# Shaping a nanobody against ribosomal protein uS9

The target was uS9, a protein of the small ribosomal subunit. The site combined a helical surface, bearing isoleucines and alanines among polar and charged residues, with a loop near the C terminus.

Target sequence: MTHAKVIDGRYYGTGKRKNAIARVFLSSGAGNVTVNGRTFDNYFPREILRIIAMQPFAALGKENQFDVEVNVRGGGVSSQAEAVRHGIARALVRLDEHNKPTLKRAGYLTRDARKKERKKPGQPGARKKFQYSKR

Starting nanobody (VHH): EVQLVESGGGVVQPGGSLRLSCAASGFTFEDYFMSWVRQAPGKGPEWVSAIAPGAGATYYADSVKGRFTISRDNSKNTLYLQMNSLRPEDTALYYCAKDLAFLDGDGSNISSQGTLVTVSS

All structures and outcomes here were computed, by predicting each complex and evaluating its interface, and none was measured. Residues are numbered sequentially along each chain, not by an antibody scheme.

In the starting model, binder Trp47, Tyr59, Leu100, Phe102 and Leu103 covered the target's Ile48, Ile51 and Ile52, while binder Asp31 formed a salt bridge with target Arg105. Each candidate was compared with the parent sequence, the best design up to that point.

## CDR1 and CDR2 against the helices

The first candidate combined Y32R in CDR1 with G56K in CDR2, and predicted binding was stronger. Binder Tyr32 had only grazed target Arg105, Ala106 and Lys116. Arg32 rested against Ala106 and hydrogen-bonded to the backbone of Arg105 and Ala106, as its long chain and donor-rich tip allow. Binder position 56 had no steady contact before or after. The nanobody moved, and its Asp99 lost a hydrogen bond to target Gln55.

Arg32 seemed the likelier contributor, but the substitutions were not tested separately. Both were carried forward.

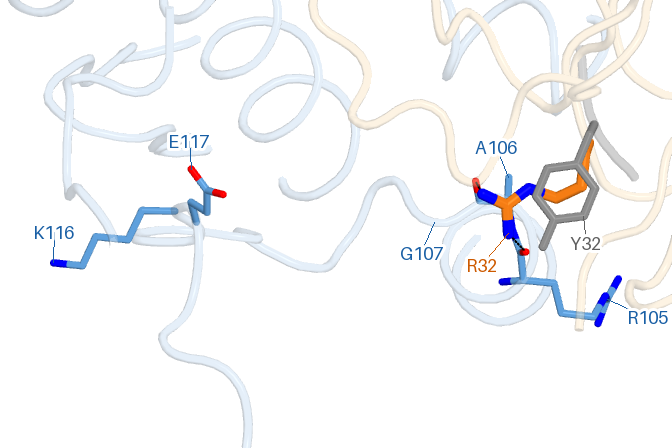
Y32R, with the old side chain in gray, the new one in orange and target residues, including Arg105, Ala106 and Lys116, in blue. Throughout, dashed lines are the polar contacts of just the one model drawn; the text goes by what most predictions agree on, which may be fewer bonds.

Y59L, at the end of CDR2, was predicted to be strongly deleterious. Binder Tyr59 had lain against target Ile51, and with leucine the nanobody could not be placed reliably. A shorter, branched side chain may have been unable to replace the ring's broad surface.

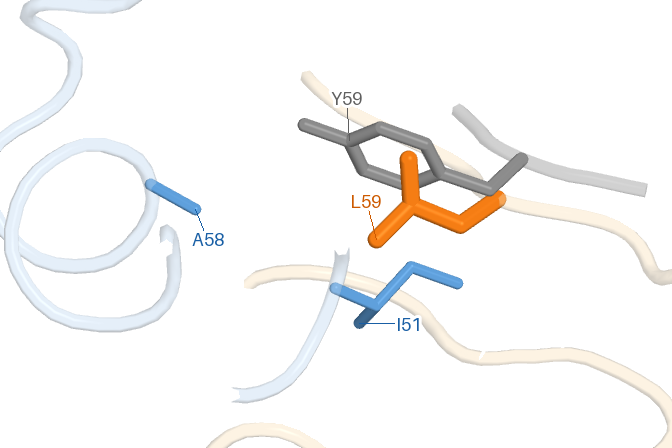
Y59L with target Ile51 and Ala58.

## Around the three binding loops

N109D, late in CDR3, underperformed the parent sequence in silico. The nanobody changed position, but neither asparagine nor aspartate kept a target contact, so the contacts did not explain the loss.

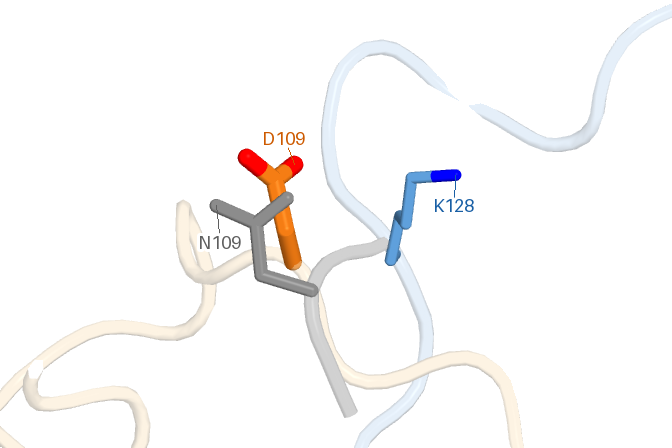
N109D with target Lys128, the old binder laid onto the new pose.

The CDR2 substitution P53I was expected to hurt binding badly. Binder Pro53 had sat against target Ala59, whereas isoleucine merely brushed Ala59 and Ala106 in an altered complex. Proline restricts the backbone, so it may have held the loop in a shape that fitted this surface.

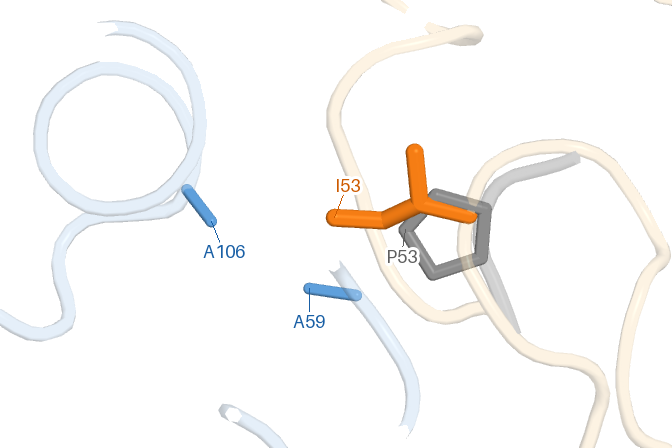
P53I with target Ala59 and Ala106.

With R32N, predicted binding was weaker. Binder Asn32 kept neither arginine's contact with target Ala106 nor its hydrogen bonds to the target backbone, probably for lack of reach. As the nanobody moved, its Phe102 left target Ile48. Two interactions returned without making up the difference: binder Lys65 formed a salt bridge with target Glu47, and binder Asp99 a hydrogen bond with target Gln55. The parent sequence kept Arg32.

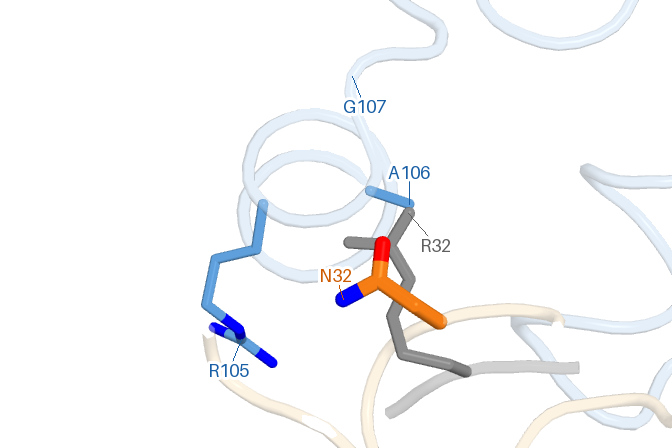
R32N with target Arg105, Ala106 and Gly107.

L100F, in CDR3, was predicted to improve binding. Binder Leu100 had contacted target Ile48, Ile52 and Gln55, and phenylalanine kept these while also reaching Ile51. The nanobody resettled, restoring the hydrogen bond from its Asp99 to target Gln55. The larger ring plausibly covered the hydrophobic patch more fully, and Phe100 entered the parent sequence.

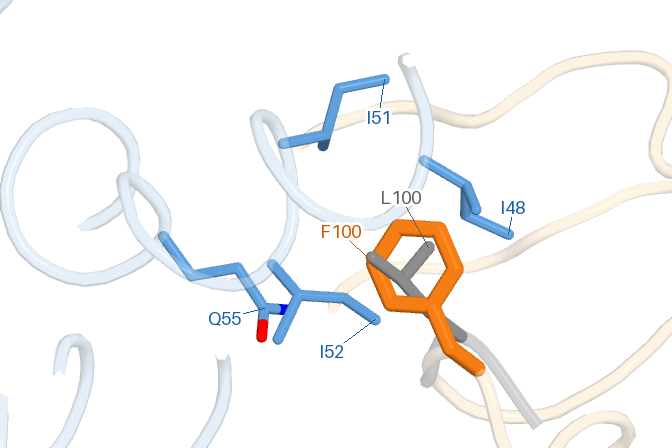
L100F with target Ile48, Ile51, Ile52 and Gln55, the old binder laid onto the new pose.

## The isoleucine patch and its surroundings

Pairing A52F in CDR2 with D106W in CDR3 was predicted to impair binding severely. Binder Ala52 had lightly touched target Ala58, and binder Asp106 had skimmed target Arg127. The candidate gave no trustworthy arrangement of the complex. A ring at position 52 may have crowded the helix, although either substitution could have been responsible.

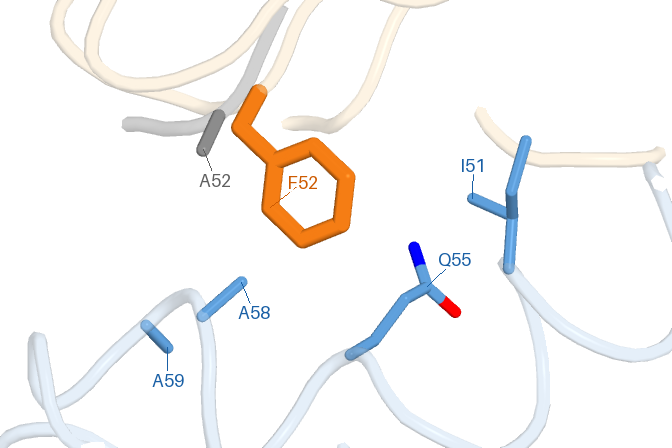
A52F with target Ile51, Gln55, Ala58 and Ala59.

A candidate carrying F33I in CDR1 and L103Y in CDR3 greatly underperformed in silico. In the parent sequence, binder Phe33 had covered target Gln55 and Ala58, and binder Leu103 had met target Ile48. The new placement was too uncertain to interpret, so removing one ring could not be distinguished from adding another.

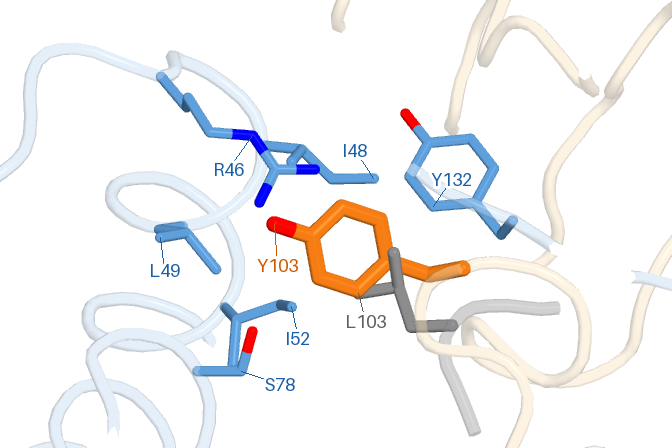
L103Y, laid onto the earlier design's pose, with target residues including Ile48, Ile52 and Tyr132.

Predicted binding was much weaker when A57I in CDR2 accompanied F100Y. Binder Ala57 had made glancing contact with target Ala58 and Glu63, while binder Phe100 had occupied the isoleucine patch. No dependable binding mode emerged. Burying a hydroxyl among nonpolar residues can be costly, but the added bulk at position 57 was also a possible cause. None of these pairs was kept.

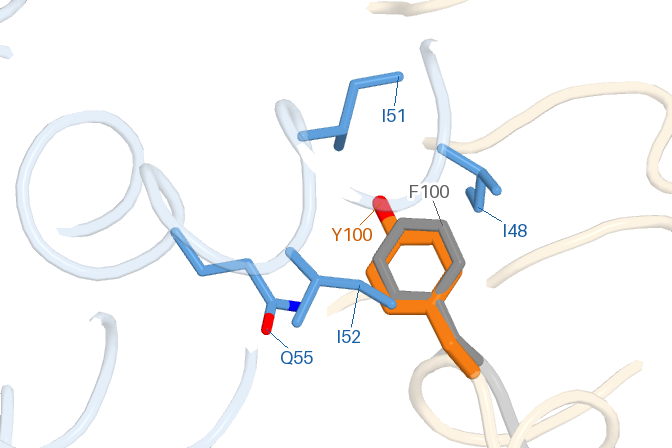
F100Y with target Ile48, Ile51, Ile52 and Gln55.

## CDR1 beside target Ala106

R32F outperformed the parent sequence in silico. By this stage, binder Arg32 lay against target Ala106 without its earlier hydrogen bonds, and phenylalanine preserved that contact. Binder Ala52 also settled against target Ala58, while binder Ser112 lost a backbone hydrogen bond to target Lys129.

Steady nonpolar contact with Ala106 therefore seemed to matter more than positive charge, though the contacts did not reveal why the similar Tyr32 had engaged so loosely. Phe32 was carried forward.

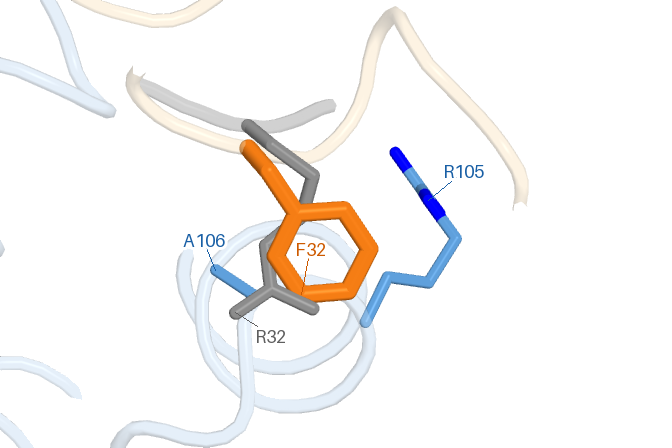
R32F with target Arg105 and Ala106.

## The end of CDR3 and the target's tail

N109L was predicted to be neutral. Like asparagine, binder Leu109 found no lasting partner on the target, so its hydrophobic surface presumably went unused.

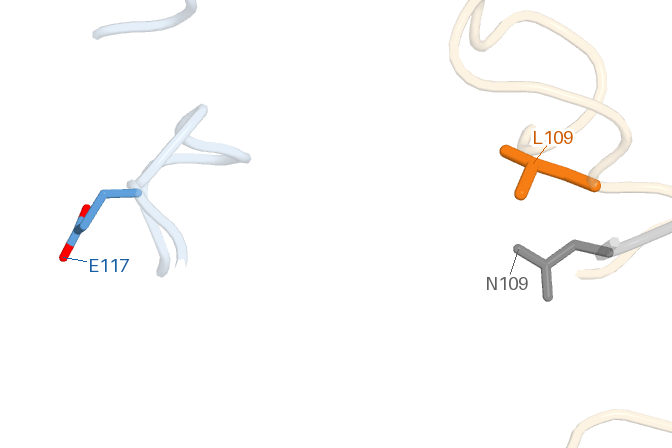
N109L with target Glu117.

N109M left predicted binding about the same. The more flexible methionine also made no steady contact, and binder Pro45 lost touch with target Gln131 at no evident cost.

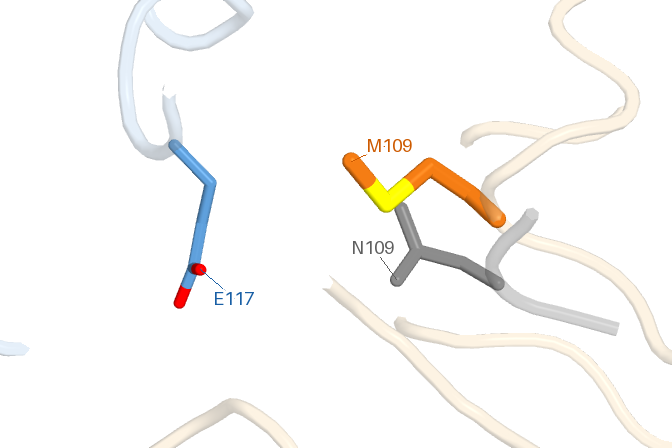
N109M with target Glu117.

Next door, I110L performed on a par with the parent sequence in silico. Binder Ile110 had pressed against target Phe130, which leucine only grazed. The nanobody moved, separating its Pro45 from target Gln131 and its Tyr95 from Phe130. These tail contacts appeared to tolerate some loosening. The parent sequence retained Asn109 and Ile110.

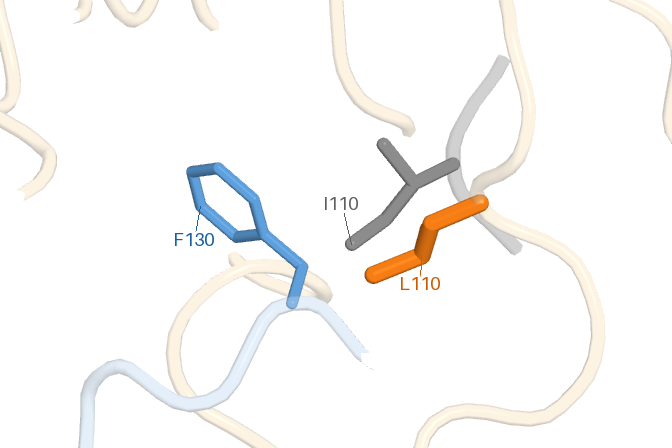
I110L with target Phe130.

## The helix from Ile51 to Ala58

F33V was predicted to be highly deleterious. Binder Phe33 had spanned target Gln55 and Ala58, and with valine no convincing complex was found. The small, branched side chain probably could not fill the space left by the ring.

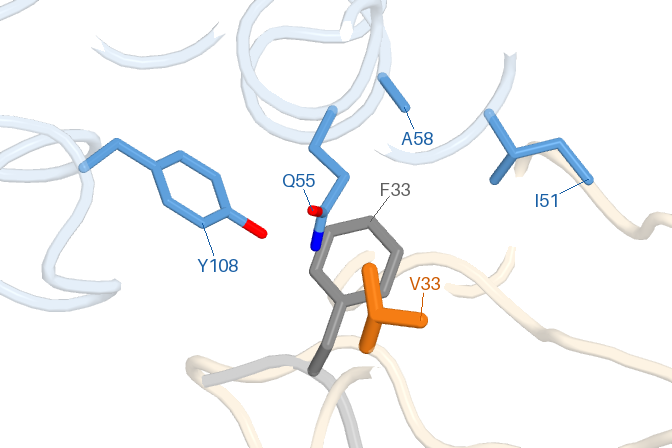
F33V with target Ile51, Gln55, Ala58 and Tyr108.

Together, F32M and Y59K were expected to hurt binding. Binder Met32 had only a faint contact with target Ala106, where phenylalanine had sat firmly. Binder Lys59 maintained tyrosine's contact with target Ile51 and added a salt bridge to target Glu63. The loss could not be assigned to either substitution, but a new salt bridge evidently did not guarantee a gain.

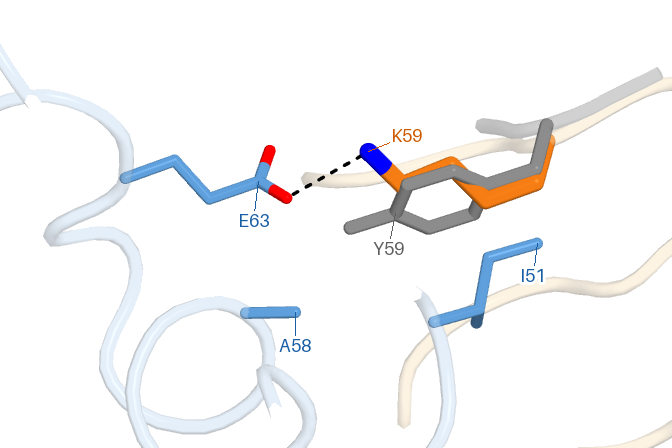
Y59K with target Ile51, Ala58 and Glu63.

F33I on its own made predicted binding far weaker. In place of phenylalanine's close contact with target Gln55 and Ala58, isoleucine just brushed Ile51 and Gln55. The nanobody was displaced, with its framework Val37 and Pro45 leaving target Phe130, and Pro45 also leaving Gln131. As with valine, this suggested that the ring helped seat the whole binder. F33I alone could thus have accounted for the earlier result with L103Y.

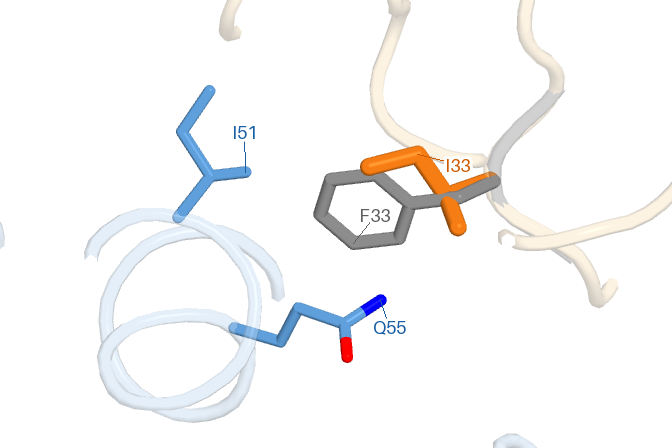
F33I with target Ile51 and Gln55, the old binder laid onto the new pose.

## The outer edge of CDR3

D106Y made no appreciable difference to predicted binding. Neither aspartate nor tyrosine at this binder position engaged the target steadily, which probably explained why exchanging a charge for a ring mattered so little.

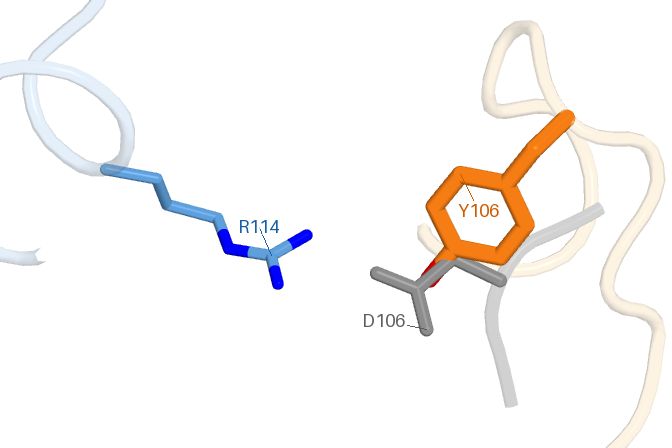
D106Y with target Arg114, the old binder laid onto the new pose.

For N109G, the prediction was neutral. Binder position 109 again lacked a steady contact, and the candidate tolerated the separation of binder Pro45 from target Tyr132 and binder Tyr95 from target Phe130. Neither D106Y nor N109G was adopted.

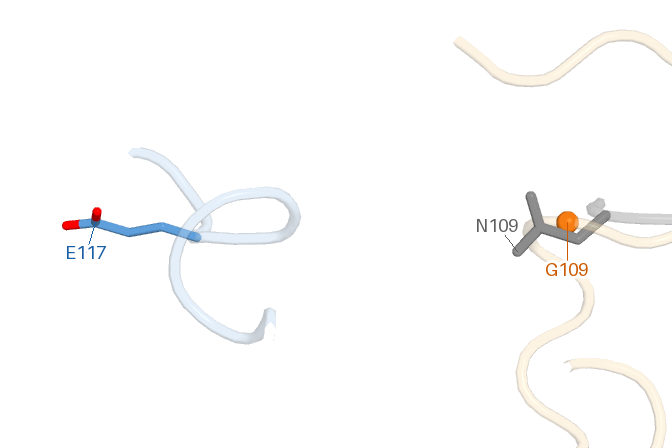
N109G with target Glu117.

## The interface as a whole

The best design carried Y32F, G56K and L100F relative to the start. Its predicted binding was far stronger, and its interface was modelled with confidence.

Final nanobody: EVQLVESGGGVVQPGGSLRLSCAASGFTFEDFFMSWVRQAPGKGPEWVSAIAPGAKATYYADSVKGRFTISRDNSKNTLYLQMNSLRPEDTALYYCAKDFAFLDGDGSNISSQGTLVTVSS

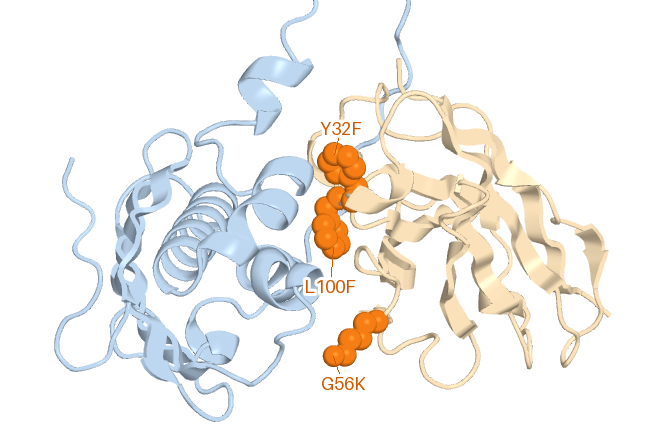
The final complex, with the target in pale blue, the binder in pale orange and the side chains that differ from the start as orange spheres.

The predictions favored broad nonpolar side chains against the target's helices: binder Phe100 over Ile51, Ile52 and Gln55, Phe33 across Gln55 and Ala58, and Phe32 on Ala106. They also favored keeping binder Pro53 against target Ala59 and binder Tyr59 against target Ile51. Binder Asp31, Asp99 and Asp104 made polar contacts with target Arg105, Gln55 and Arg114, respectively, but were never varied, and binder Lys56 was never tested alone.

The changes to avoid, on these predictions, were smaller branched residues at binder positions 33 and 59, isoleucine in place of Pro53, and aspartate at 109. Extra bulk at 52 or 57 and a hydroxyl at 100 were suspect, although tested only in pairs. Hydrophobic residues at 106 or 109 offered no predicted gain: nonpolar surface appeared to help only where it met the target closely.